The target is an S1 motif domain-containing protein from Actinomycetes.

Target sequence: MSRPEHSSHESNGAGWAEFVARHGVGDVVDGQVVSIVPFGAFVRIGDGVDGLAPKSHWQALPDLGSRIRVRIEAIDADNQRVALHPA

Starting minibinder sequence: SPKYKEYIGSAMWYIKLALEKSGQPKKAKKYVKLIKKIKKSEKKQKSLIALLGALFGKKITYKQLYKKLKELVKKANQ

Predicted structure:
Amino acid sequence: MSRPEHSSHESNGAGWAEFVARHGVGDVVDGQVVSIVPFGAFVRIGDGVDGLAPKSHWQALPDLGSRIRVRIEAIDADNQRVALHPA
Amino acid sequence: SPKYKEYIGSAMWYIKLALEKSGQPKKAKKYVKLIKKIKKSEKKQKSLIALLGALFGKKITYKQLYKKLKELVKKANQ
């Protein structure tokens, strides 16, 4: 029943809490590319958790939907942001 | 859309981290301040995203980005 009202305004309920409980800076995780933007790729690395891998780390951005390995470079808990580097 | 604000926030944070790691925390604050101001203007968000793309694609330098951010702030304050 606690299926989200269509838009959790913080967008990171249980998924974010579980992510930060299990992971930290330096971890290598598998993720799926969920968005391509002009400055990089957003990679889903946990339920409701997306991080940014800037395109400066690649000669060419990965394809949308591809699975890639990424290293967690930094976590901003206040804004629920994760910085990623291709592993 | 609200996704653009999230994207910009993440890119801004990356710029902050990169400048701090290179020993330039005062410069990082200046970039963050300008980007936050532009981010508030919905019609400037696409232009901001394109500038960030040019930086991360190595088509412009940090110095060039700063100049363009200042220009964009002036337009956002109309």

All structures and outcomes here are computed predictions, with nothing measured in the laboratory.

The first trial puts alanine in place of Glu71, in binder helix 4, and predicted binding is on par with that of the starting design. Neither side chain keeps in touch with the target, which probably explains why the charge is dispensable. The starting design remains the baseline, the best design so far, on which each new mutation is made.

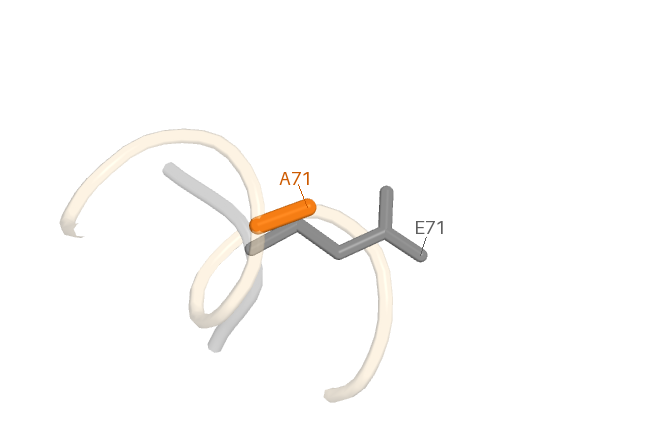
Alanine (orange) in place of binder Glu71 (gray), with no target residue, otherwise blue in close-ups, near enough to be drawn. The close-ups each come from a single predicted structure, whose polar contacts are dashed; a bond that most other predictions lack is treated as absent in the text.

With threonine in place of Glu6, in helix 1, the binder is expected to grip the target about as tightly as the baseline does. This position also makes no lasting contact before or after, and the mutation is not kept.

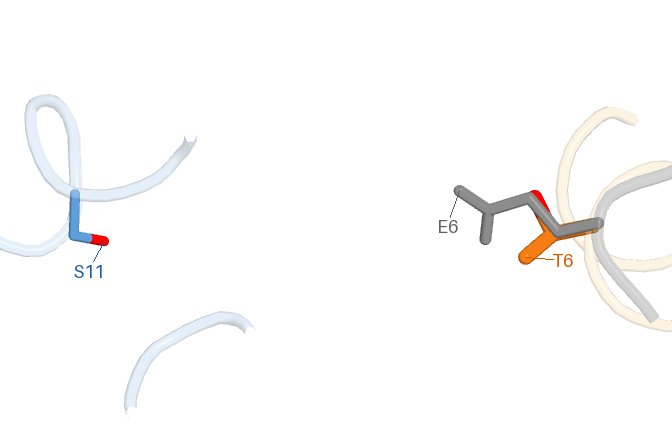
Threonine in place of binder Glu6, shown with target Ser11.

Once tryptophan is introduced in place of Phe56, in binder helix 3, the modelled interaction strengthens greatly. Phenylalanine rests against target Phe39 and Pro54 and shares a backbone-to-backbone hydrogen bond with target Ser56. Tryptophan keeps these contacts and adds packing against target Leu52 and Ser56, suggesting that its larger ring system covers this surface more fully. This variant becomes the baseline.

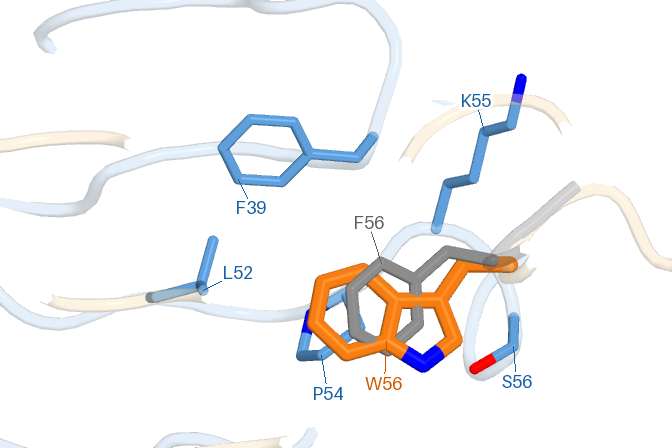
Tryptophan in place of binder Phe56, shown with target Phe39, Leu52, Pro54, Lys55 and Ser56.

According to the prediction, the variant with methionine in place of Ser10, in binder helix 1, binds far worse than the baseline. Serine sits against target Phe42 and Leu52, while methionine also reaches target Gly51 and Arg81. Nearby, binder Tyr14 trades its hydrogen bond to target His57 for one to the backbone of target Leu52. The longer side chain may crowd a snug site and shift its neighbors, and serine stays.

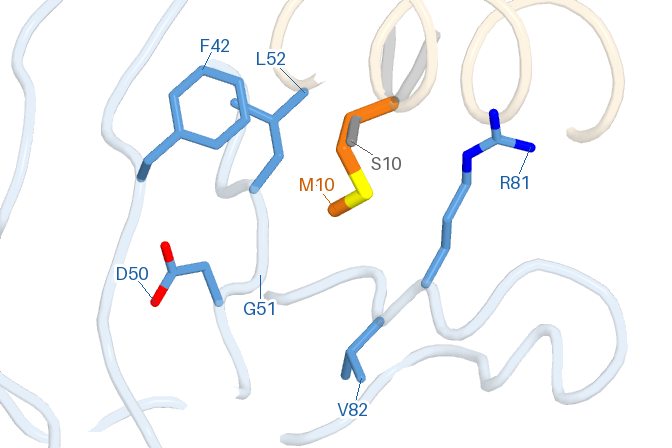
Methionine in place of binder Ser10, shown with target Phe42, Asp50, Gly51, Leu52, Arg81 and Val82.

With methionine in place of Ala11, in binder helix 1, computed binding is severely impaired. Alanine lies against target Phe39, perhaps with room for little more than its methyl group. The variant cannot be placed reliably on the target, so no new contacts are available to check that idea. Alanine is retained.

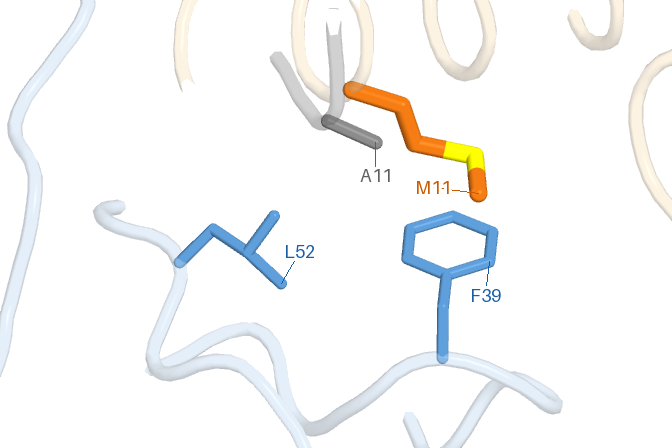
Methionine in place of binder Ala11, shown with target Phe39 and Leu52.

The next trial assesses glutamine in place of Tyr7, in binder helix 1, and predicted binding is stronger than that of the baseline. Tyrosine hydrogen-bonds to target Ser35 and lies against target Val37, Phe39 and Phe42. Glutamine gives up the hydrogen bond but keeps the packing. A slimmer, flexible side chain may settle more easily here, although the contacts alone do not explain the gain. Gln7 joins Trp56 in the baseline.

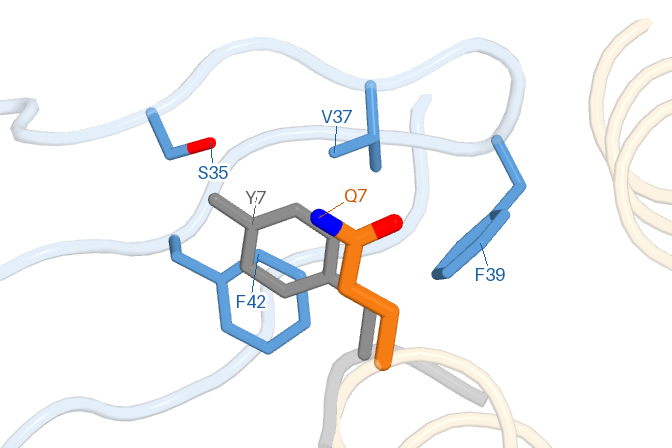
Glutamine in place of binder Tyr7, shown with target Ser35, Val37, Phe39 and Phe42.

With arginine in place of Lys21, in helix 1, the binder is expected to hold the target about as firmly as the baseline does. Lysine only grazes target Glu73, whereas arginine forms a salt bridge with it and a hydrogen bond to its backbone. The cost of taking charged groups away from water may offset these additions. Lysine stays.

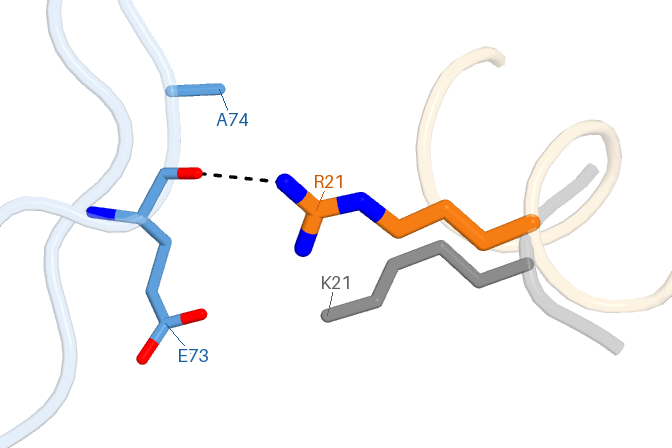
Arginine in place of binder Lys21, shown with target Glu73 and Ala74.

Once glutamate is introduced in place of Gly9, in binder helix 1, the modelled interaction weakens. Glycine has only marginal contact with target Arg81, and glutamate forms a salt bridge with it. The pairing apparently does not repay the cost of accommodating a side chain here, and the baseline keeps glycine.

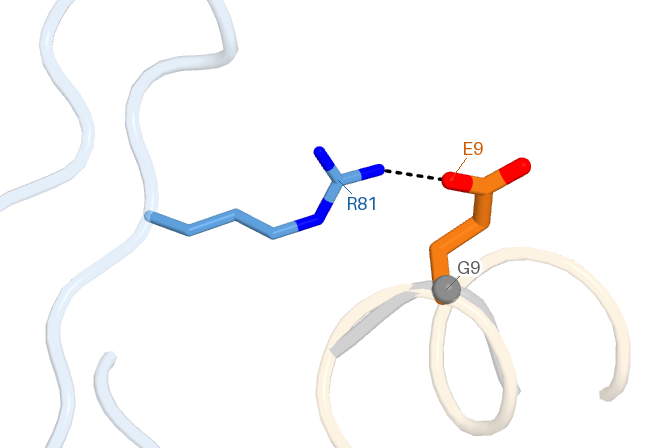
Glutamate in place of binder Gly9, shown with target Arg81.

The variant with tyrosine in place of binder Lys21 is predicted to bind far worse than the baseline. Lysine's light touch on target Glu73 is lost, and tyrosine finds no stable partner. Removing a positive charge near this acidic residue may matter, which would fit the tolerance for arginine, but so faint a contact hardly explains the size of the drop. The mutation is discarded.

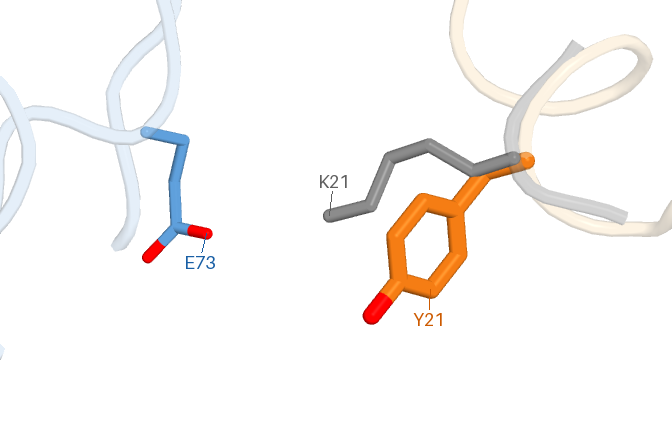
Tyrosine in place of binder Lys21, shown with target Glu73.

With methionine in place of Leu52, in binder helix 3, computed binding is impaired. Both side chains lean on target Phe39, so the contacts do not distinguish them. Branched leucine may fit the ring better than the more flexible methionine, and it is retained.

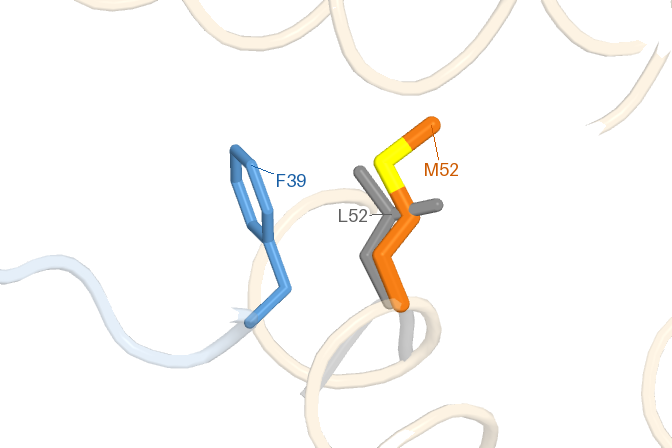
Methionine in place of binder Leu52, shown with target Phe39.

The next trial assesses tyrosine in place of binder Gly9, and predicted binding is much weaker than that of the baseline. The ring presses against target Arg81, which glycine scarcely reaches, but binder Ser10 loses its contact with target Leu52. Together with the glutamate result, this suggests that bulk here disturbs the seating of helix 1. Glycine stays.

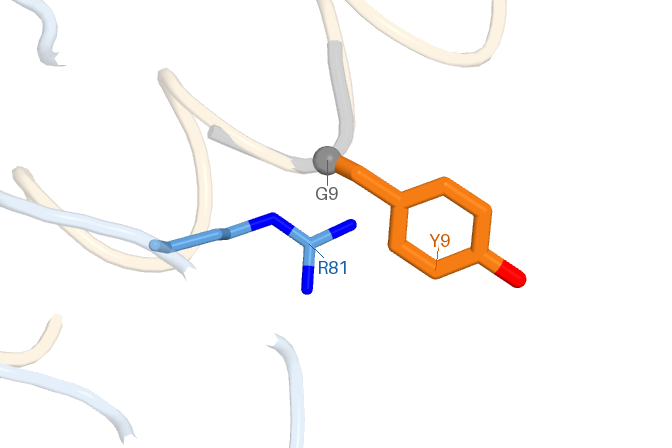
Tyrosine in place of binder Gly9, shown with target Arg81.

With phenylalanine in place of Trp56, the binder is expected to grip the target far more loosely than the baseline does. This reversal preserves the backbone hydrogen bond and the contacts with target Phe39 and Pro54, but loses the packing against target Ser56. Tryptophan no longer packs against target Leu52 in this baseline, so its reach to target Ser56 is the more consistent explanation of its advantage. Tryptophan is kept.

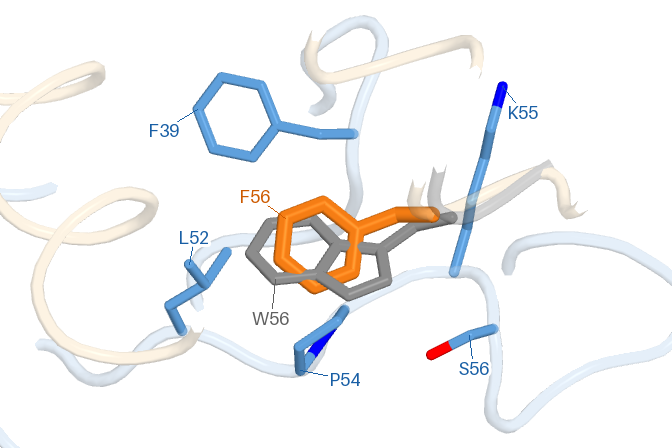
Phenylalanine in place of binder Trp56, shown with target Phe39, Leu52, Pro54, Lys55 and Ser56.

Once serine is introduced in place of binder Trp56, the modelled interaction weakens sharply. No dependable arrangement of the complex emerges, so the new contacts are unknown. A small polar side chain presumably cannot replace a ring system spanning target Phe39, Pro54 and Ser56. The baseline stands.

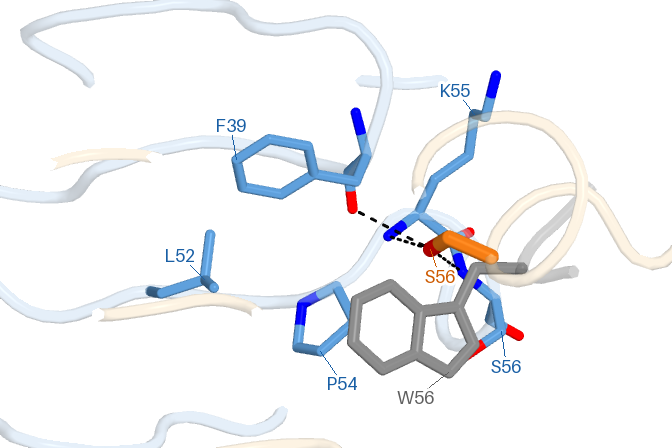
Serine in place of binder Trp56, shown with target Phe39, Leu52, Pro54, Lys55 and Ser56.

According to the prediction, the variant with phenylalanine in place of Trp13, in binder helix 1, binds better than the baseline. Tryptophan lies across target strand residues Ala74, Ile75, Asp76, Arg81, Val82 and Ala83. Phenylalanine keeps all but Val82, and binder Tyr14 gains packing against target Leu84. The smaller ring may let its neighbor settle closer to the strands. Phe13 is carried into the baseline.

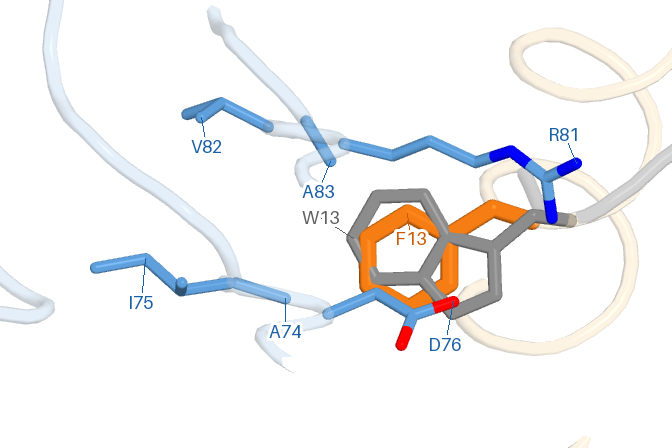
Phenylalanine in place of binder Trp13, shown with target Ala74, Ile75, Asp76, Arg81, Val82 and Ala83.

With valine in place of binder Trp56, computed binding is greatly impaired. Valine still meets target Phe39 and Pro54 but loses both the packing and the backbone hydrogen bond with target Ser56. Binder Tyr14 also loses its packing against target Leu52 and Ala83 and its hydrogen bond to target His57, suggesting that the large ring helps position helix 1 too. The mutation is discarded.

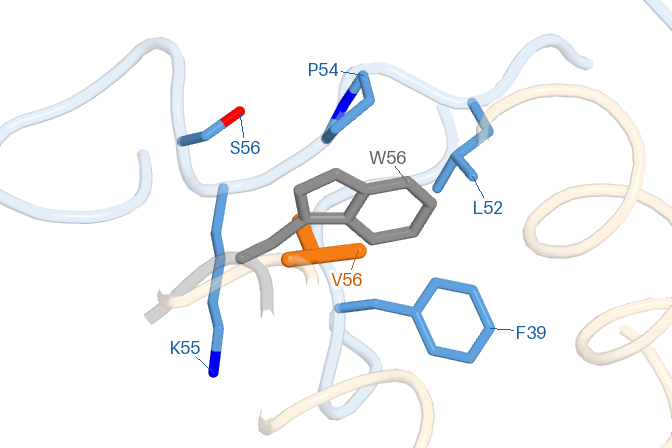
Valine in place of binder Trp56, shown with target Phe39, Leu52, Pro54, Lys55 and Ser56.

The next trial assesses tyrosine in place of Gly57, in binder helix 3, and predicted binding is far weaker than that of the baseline. Glycine just brushes target Lys55, whereas tyrosine lies against it, and binder Lys39 is no longer close to the like charge of target Arg81. These seemingly helpful changes do not explain the loss. Glycine may permit a backbone shape needed at the helix end, and it stays.

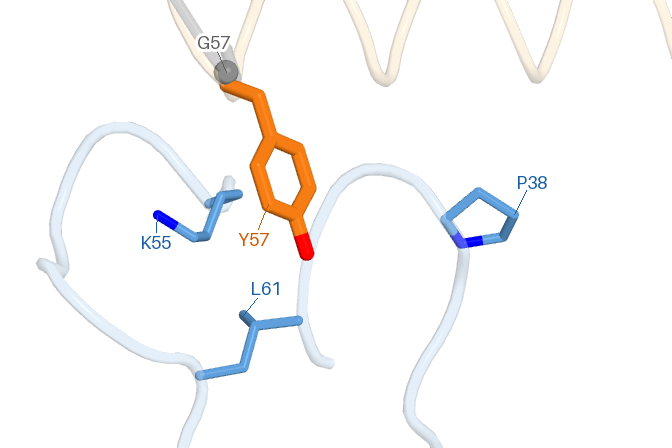
Tyrosine in place of binder Gly57, shown with target Pro38, Lys55 and Leu61.

The best design overall carries glutamine in place of Tyr7, phenylalanine in place of Trp13 and tryptophan in place of Phe56. It is predicted to bind far better than the starting design, and its interface is modelled with confidence.

Final minibinder sequence: SPKYKEQIGSAMFYIKLALEKSGQPKKAKKYVKLIKKIKKSEKKQKSLIALLGALWGKKITYKQLYKKLKELVKKANQ

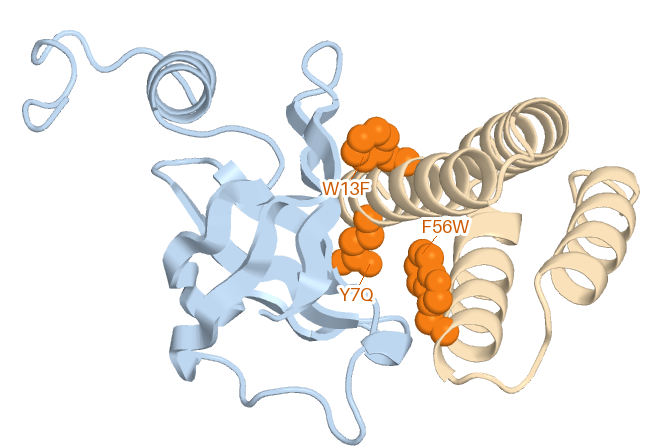
The whole final complex, with the target in pale blue, the binder in pale orange and the side chains that differ from the start as orange spheres.

For this target, the predictions favor a binder that packs helices 1 and 3 around target Phe39 and the neighboring strands. In binder helix 3, position 56 does best with tryptophan, which spans target Phe39, Pro54 and Ser56 while hydrogen-bonding through its backbone. Binder Ile49 and Leu52 add branched hydrophobic contacts with target Phe39. In helix 1, the predictions prefer glutamine to tyrosine at position 7 and phenylalanine to tryptophan at position 13. Binder Tyr14, never itself mutated, combines broad packing with hydrogen bonds to target His57 and the backbone of target Leu84. Lysine or arginine suits binder position 21, where lysine forms a salt bridge with target Glu73 in the final model.

The predictions disfavor shrinking binder Trp56, putting methionine at binder position 52 or tyrosine at 21, and adding bulk at binder Gly9, Ser10, Ala11 or Gly57. They favor keeping those small residues small, even where a larger side chain offers extra packing or a new salt bridge.